Nanobody mutations at a helix and sheet surface of PilT

The site on the twitching motility protein PilT from Clostridia posed a problem of mixed chemistry. A helix carrying both positive and negative side chains lay beside hydrophobic residues from the strands and the C-terminal tail. A binder had to cover the greasy surface while leaving the nearby charges with either a partner or access to water. Nothing here was measured, and every structure and outcome is a computed prediction.

Target sequence: MVKLISGKMGSGKTKRIIQLANEAMEKSAGHVVFIDDDKRHMYDLKHDLRFISMADYPVTSISEFLGFVCGVISNDYDIEHIFIDGLCKVMDCKVTQTPEFVSKLEEISKRYDISFIATISCDELPSELDGYLI

Starting nanobody: QVQLQESGGGSVQAGGSLKLSCAASGRSLSPYRIGWFRQAPGQDREFVATISPIDITTYADSVKGRFTISRDNAKNTGYLQMNSLKPEDTAVYYCAASTDIRIEDEEYVEYWGQGTQVTVSS

Predicted starting complex, target first:
């Protein structure tokens, strides 16, 4: 599955996705990965969770980020959940570009049986994405 | 703001199956945790199952392996598939919704359905 949390900066999206990630760590039999643009929230997450800071990598586009995600998946077949805080920040993209990326995440999710949960800071989400909102 | 309506209750012989539905109106359930509780005559209401917005599930020990909670956000509906039913499962079943992670405790339930009767005869 693919799920999105949207809203303006400061609307509680990061707190909510952190809570969901920590719950997934407690309940999941498989591995949980959390991707963020920097390390600010690393200590709010359970210590066993795999945290990835995109600031550590030279990834600056949608296609580069997609390749990065596929690389993470290819090296760990036990991943059940991938959480992405600040989707547009980690991809260095505009909100209007997110529907194409979400479509590719759906393909990956179906093929590898991986759940993706991401936050998007925006005033108005592209309407194609309304069905993914939580 | 959220109104919950259960359906699918009824009478069944032991070993049988029922599927309960919880249809929501007023608001989308997608940001909510959905729960099921039950109350047998003369008993306190007890937790049965919950499902998070990202489909993480928790079950009471008495129903593990027999009951399956699910949700369909497109239909704004939660479900409880009940298999291998026992007479001890006889109760009124209530749908619950909450944004609070502590939904297993009924004090933190934000919205309740009206309940649907399930009767399991031997």
């Amino acid at each position: 599955m693919v799920k999105l949390i949207s809203g303006k900066m400061g609307s509680g999206k990061t707190k909510r996705i952190i809570q969901l990630a920590n719950e997934a760590m407690e309940k999941s039999a498989g591995h949980v990965v959390f991707i963020d643009d920097d390390k600010r929230h690393m200590y709010d997450l359970k210590h066993d969770l795999r945290f990835i800071s995109m600031a550590d990598y030279p990834v600056t586009s949608i296609s580069e980020f997609l390749g990065f995600v596929c690389g993470v998946i290819s090296n760990d077949y036990d991943i059940e959940h991938i959480f992405i805080d600040g989707l547009c920040k980690v991809m260095d993209c505009k909100v209007t570009q997110t529907p194409e990326f979400v479509s590719k995440l759906e393909e990956i999710s179906k093929r590898y049986d991986i759940s993706f949960i991401a936050t998007i800071s925006c005033d108005e989400l592209p309407s194609e994405l309304d069905g993914y909102l939580i | 703001q959220v109104q919950l309506q259960e359906s699918g209750g009824g009478s069944v012989q032991a070993g049988g199956s029922l599927k309960l539905s919880c249809a929501a109106s007023g608001r989308s359930l997608s940001p909510y945790r959905i729960g099921w509780f039950r109350q047998a005559p003369g008993q306190d209401r007890e937790f049965v199952a919950t499902i998070s917005p990202i489909d993480i599930t928790t079950y009471a020990d008495s129903v593990k392996g027999r009951f399956t909670i699910s949700r369909d956000n497109a239909k704004n509906t939660g479900y409880l598939q009940m298999n291998s039913l026992k007479p001890e499962d006889t109760a009124v079943y209530y749908c619950a919704a909450s944004t609070d992670i502590r939904i297993e405790d009924e004090e933190y339930v934000e919205y309740w359905g009206q309940g649907t009767q399930v009767t399991v005869s031997s």

Residues were numbered sequentially along each chain, with no antibody numbering scheme. In the starting model, the nanobody's CDR2 placed I54 against the target's M1, L20, F83 and I117, and I56 against the target's helix. CDR1 reached the target's R16, E23 and tail, while CDR3 touched E23. All mutations were in the nanobody, and each trial was built on the running best and compared with it.

Trial 1. R33→T replaced a CDR1 arginine that formed a salt bridge with the target's E23. Predicted affinity rose, and the variant became the running best. T33 made no steady contact with the target, but the binder's I56 gained packing against the target's H81. Removing the long side chain may have let CDR2 settle closer. A salt bridge also has to repay the cost of taking water from two charges, so this one may have been worth little.

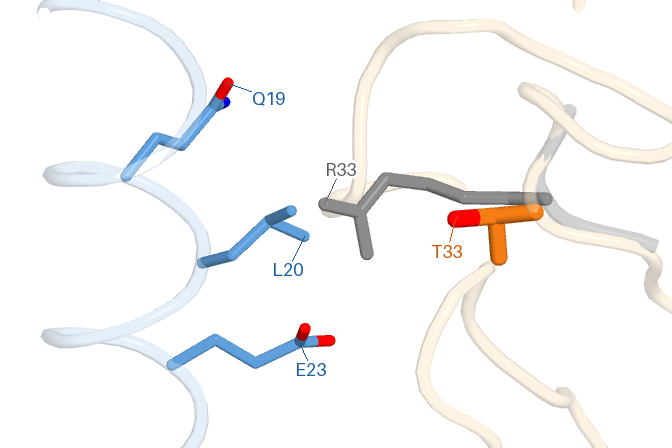
R33→T near the target's Q19, L20 and E23, with the old side chain in gray, the new one in orange and target residues in blue. In every panel, a dashed line is a polar contact in that particular model; the text follows the consensus of the predictions, so the two can differ.

Trial 2. S30→D and I101→L were made together. In CDR1, S30 had hydrogen-bonded to the backbone of the target's L133 and packed on I134, while I101 in CDR3 had rested on the target's E23. The pair was predicted to bind more tightly and was carried forward. D30 only grazed the tail, whereas L101 spread across the target's Q19, L20 and E23, and the binder's T99 gained a backbone hydrogen bond to the target's R16. Leucine branches farther from the backbone than isoleucine, which may have suited the helix surface, though neither mutation was tested alone.

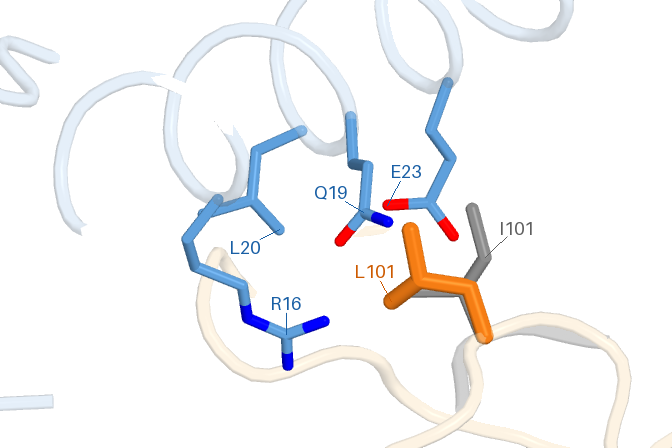
I101→L beside the target's R16, Q19, L20 and E23.

Trial 3. S52→A removed a CDR2 hydroxyl that hydrogen-bonded to the target's E23, and L101→Y put an aromatic ring where leucine lay on the target's Q19, L20 and E23. By the model, this variant was far less likely to bind, and it was dropped. No reliable bound arrangement emerged. Alanine could not supply the hydrogen bond and tyrosine may have been too large, but their effects could not be separated.

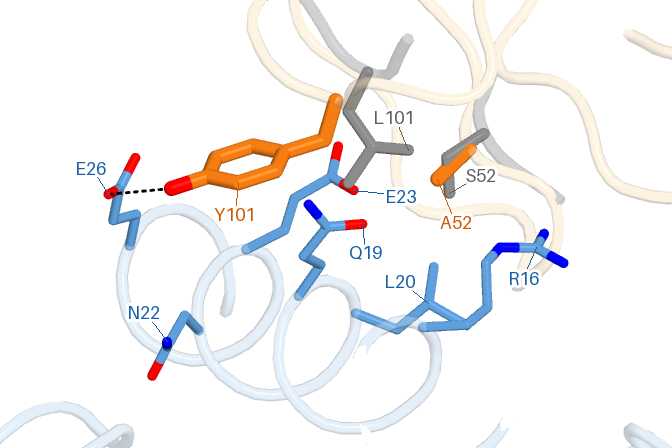
L101→Y and S52→A, with the target's helix residues R16, Q19, L20, N22, E23 and E26.

Trial 4. T33→S trimmed a CDR1 residue with no steady target contact, and T99→L changed a CDR3 residue whose backbone hydrogen-bonded to the target's R16. The predicted effect was positive, and both mutations joined the running best. S33 still had no steady partner, and L99 kept the same backbone bond. The contacts therefore did not explain the gain, which may have come from the shape or internal packing of the loops.

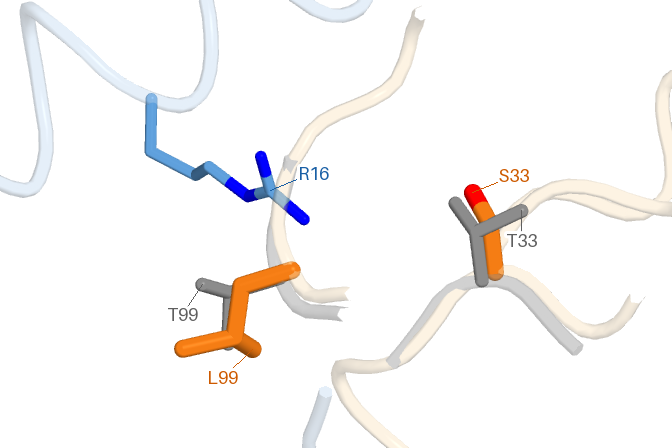
T99→L and T33→S, shown with the target's R16.

Trial 5. D30→I altered the CDR1 residue that brushed the target's L133 and I134, while E104→W replaced a CDR3 glutamate in a salt bridge with the target's K27. Predicted affinity fell sharply, and neither mutation was kept. I30 packed on the target's I134, but the binder's P53 lost its own contact there, and W104 found no lasting partner. One tail contact had been traded for another and a charge pair was gone, either of which could have contributed.

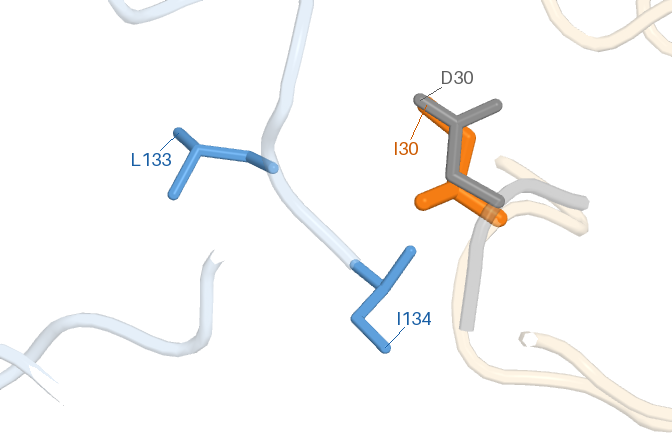
D30→I next to the target's L133 and I134.

Trial 6. I56→M and L101→F changed two residues lying against the target's helix. I56 had packed on the target's E23, A24, K27 and H81, and L101 on Q19, L20 and E23. The variant was predicted to bind much more weakly and was set aside. M56 gave up E23 and reached the target's S28, F101 lost L20, and the binder's S52 no longer hydrogen-bonded to E23. Both replacements were hydrophobic, which suggested that shape mattered here as well as greasiness.

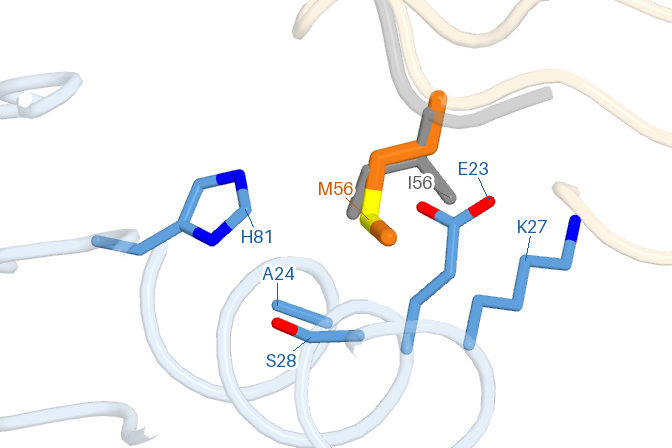
I56→M among the target's E23, A24, K27, S28 and H81.

Trial 7. P53→W exchanged a CDR2 proline that packed on the target's I134 for the largest side chain. The predicted effect was strongly negative, so the proline stayed. The model could not place this variant on the target with confidence. The indole probably needed more room than the site offered, and losing proline's backbone restraint may also have disturbed the loop.

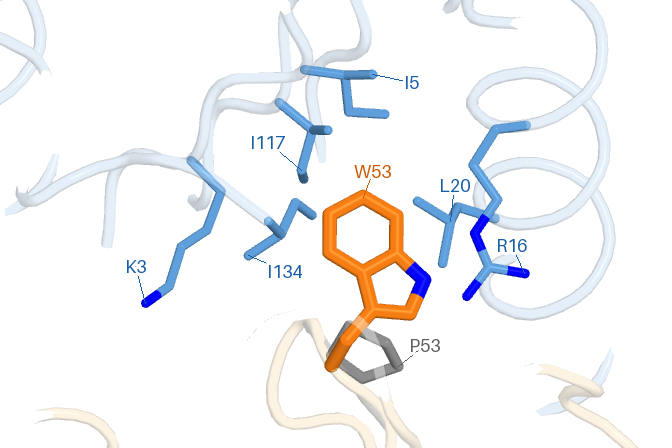
P53→W laid onto the earlier design's pose, with the target's K3, I5, R16, L20, I117 and I134.

Trial 8. I56→D put a carboxylate in place of the CDR2 side chain that covered the target's E23, A24, K27 and H81. The model rated the variant far less likely to bind, and the running best stood. D56 formed a hydrogen bond to H81, but the packing disappeared, as did the bond between the binder's S52 and the target's E23. This single mutation suggested that one polar contact could not replace a fitted hydrophobic side chain, particularly when it brought a negative charge near E23.

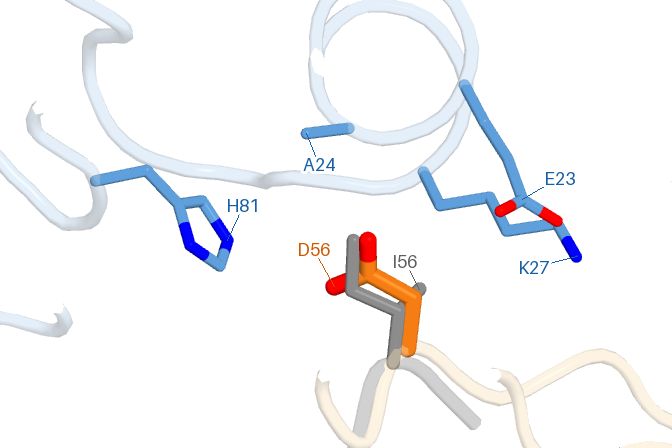
I56→D facing the target's E23, A24, K27 and H81.

Trial 9. D30→V was combined with I54→M. D30 had only skimmed the target's tail, while I54 in CDR2 sat against the target's M1, L20, F83 and I117. Predicted affinity dropped steeply, and the pair was discarded. There was no trustworthy complex from which to read new contacts. Flexible, unbranched methionine may have fitted the hydrophobic patch less well than isoleucine, although the valine could have shared the blame.

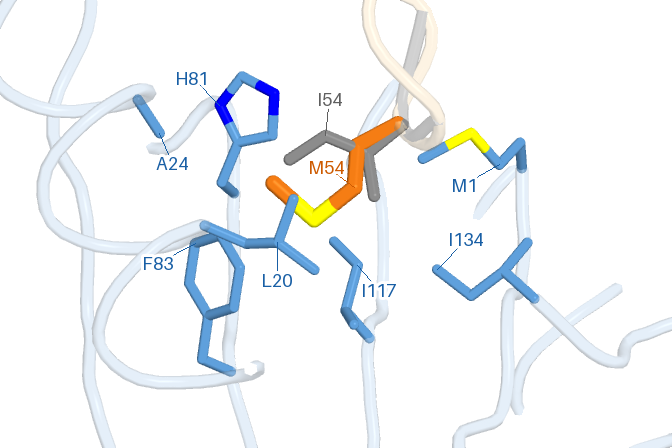
I54→M laid onto the earlier design's pose, surrounded by the target's M1, L20, A24, H81, F83, I117 and I134.

Trial 10. D30→V, again at the residue lightly touching the target's L133 and I134, was paired with I56→L at the residue packed on the target's E23, A24, K27 and H81. The variant was predicted to bind more weakly and was not adopted. V30 packed on I134, and L56 kept the helix contacts but lost H81. Isoleucine's branching may have been what let it span both helix and strand. Because V30 still allowed a bound model here, suspicion for the previous trial leaned toward M54.

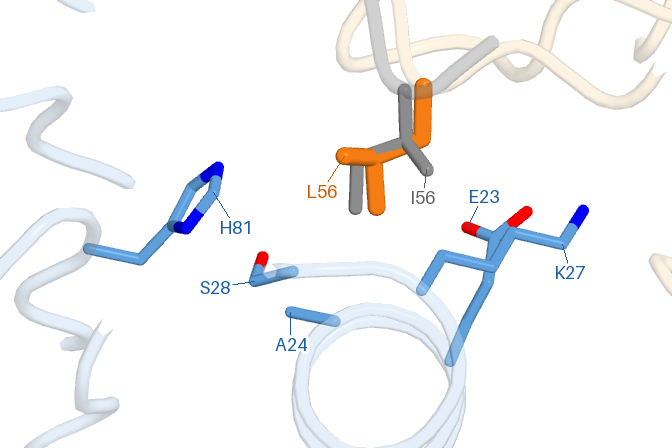
I56→L with the target's E23, A24, K27, S28 and H81.

Trial 11. D30→Y enlarged the residue at the edge of the target's tail, and T58→R replaced a CDR2 threonine hydrogen-bonded to the target's K27. Predicted affinity fell a long way, leaving the running best unchanged. Y30 packed on the target's L133 and I134. R58 lay against K27, bringing two positive charges together where a hydrogen bond had been. That repulsion was a plausible cause, though the tyrosine was not tested separately.

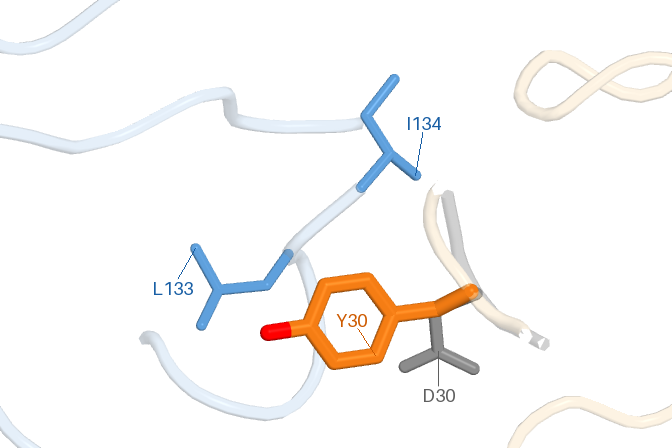
D30→Y alongside the target's L133 and I134.

Trial 12. S52→Y and D55→E both lengthened CDR2 side chains. S52 had hydrogen-bonded to the target's E23, and D55 had packed on the target's M1. The predicted effect was large and negative, and both were rejected. The model found no convincing way to dock the variant. Tyrosine retained a hydroxyl but held it much farther from the backbone, probably too far to serve as serine's did. The share due to E55 remained unknown.

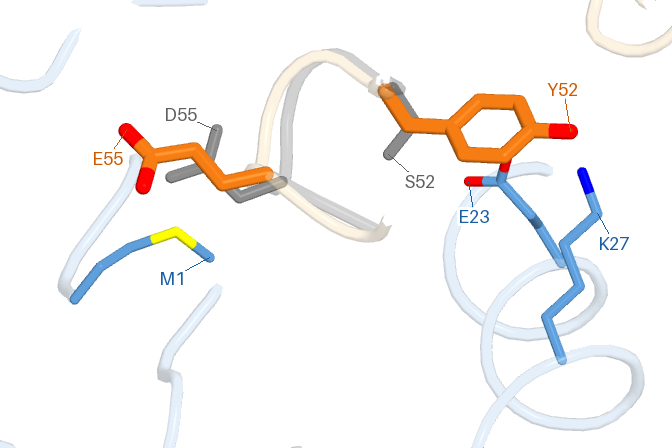
S52→Y and D55→E laid onto the earlier design's pose, with the target's M1, E23 and K27.

Trial 13. L99→K and L101→W were both in CDR3, where the backbone of L99 bonded to the target's R16 and L101 covered the target's Q19, L20 and E23. The variant was much less likely to bind, by the model, and went no further. K99 made only a glancing contact with R16, which carries the same charge. W101 lay farther along the helix, on the target's E23, E26 and K27, with a backbone hydrogen bond to K27. The binder's S52 and I56 both lost E23, and its T58 lost the bond to K27. Charge repulsion, the bulky ring or both may have shifted the nanobody.

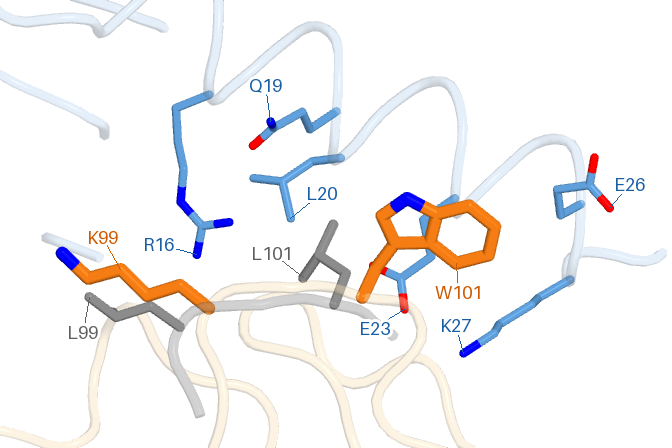
L101→W and L99→K near the target's R16, Q19, L20, E23, E26 and K27.

Trial 14. P31→M replaced a CDR1 proline whose backbone hydrogen-bonded to the target's R16. Much weaker binding was predicted, so P31 was retained. No dependable pose was obtained. Methionine has the same backbone carbonyl, so the loss more likely reflected proline's role in orienting that group, or a lack of space for a longer side chain.

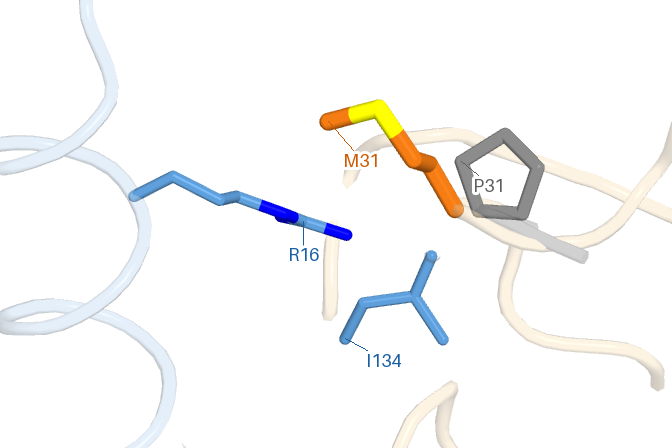
P31→M with the target's R16 and I134.

Trial 15. S52→D and P53→V changed adjacent CDR2 residues, the first hydrogen-bonded to the target's E23 and the second packed on the target's I134. Predicted affinity fell heavily, and the pair was not kept. D52 made only faint contact with the target's L20 and E23, while V53 packed on L20 and I134. The binder's I56 lost E23, and its L99 lost the backbone bond to R16. Aspartate probably repelled the glutamate that serine had bonded, and valine may have altered a turn that proline had fixed.

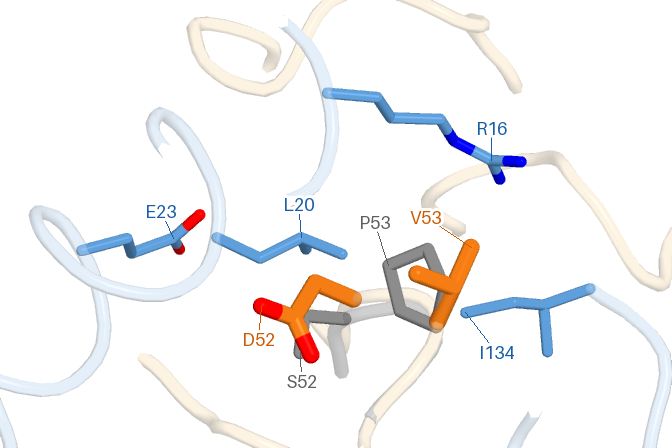
P53→V and S52→D among the target's R16, L20, E23 and I134.

The overall best was the design from trial 4, which differed from the start by S30→D, R33→S, T99→L and I101→L. It was predicted to bind far more tightly than the starting nanobody, and its interface was modelled with confidence.

Final nanobody: QVQLQESGGGSVQAGGSLKLSCAASGRSLDPYSIGWFRQAPGQDREFVATISPIDITTYADSVKGRFTISRDNAKNTGYLQMNSLKPEDTAVYYCAASLDLRIEDEEYVEYWGQGTQVTVSS

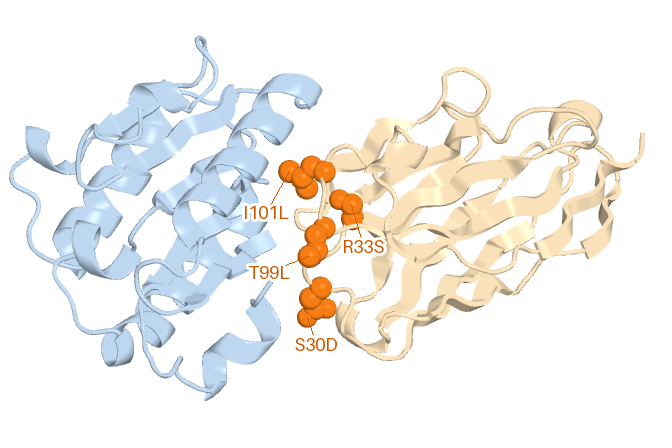
The whole final complex, with the target in pale blue, the binder in pale orange and the side chains that differ from the start as orange spheres.

For this target, the predictions favored compact aliphatic side chains at the centre of the interface. The binder's I54 covered the target's M1, L20, F83 and I117, its I56 spanned E23, A24, K27 and H81, and its L101 lay on Q19, L20 and E23. They also favored the binder's prolines, P31 at the target's R16 and P53 at I134. Around this core, the preferred design used the small hydroxyls of S52 and T58 to bond to the target's E23 and K27. Its E104 paired with K27, its D55 rested on M1, and its L99 backbone bonded to R16. Position 33 did better with a small residue than with arginine, despite the lost salt bridge.

The predictions argued against aromatics at binder positions 52, 53 and 101, acidic residues at 52 and 56, and positive charges facing the target's K27 or R16. Extra hydrophobic packing from position 30 never came with a predicted gain. Many of these preferences rested on paired mutations, and the clearest single-mutation evidence favored keeping P31, P53 and I56 and shortening R33.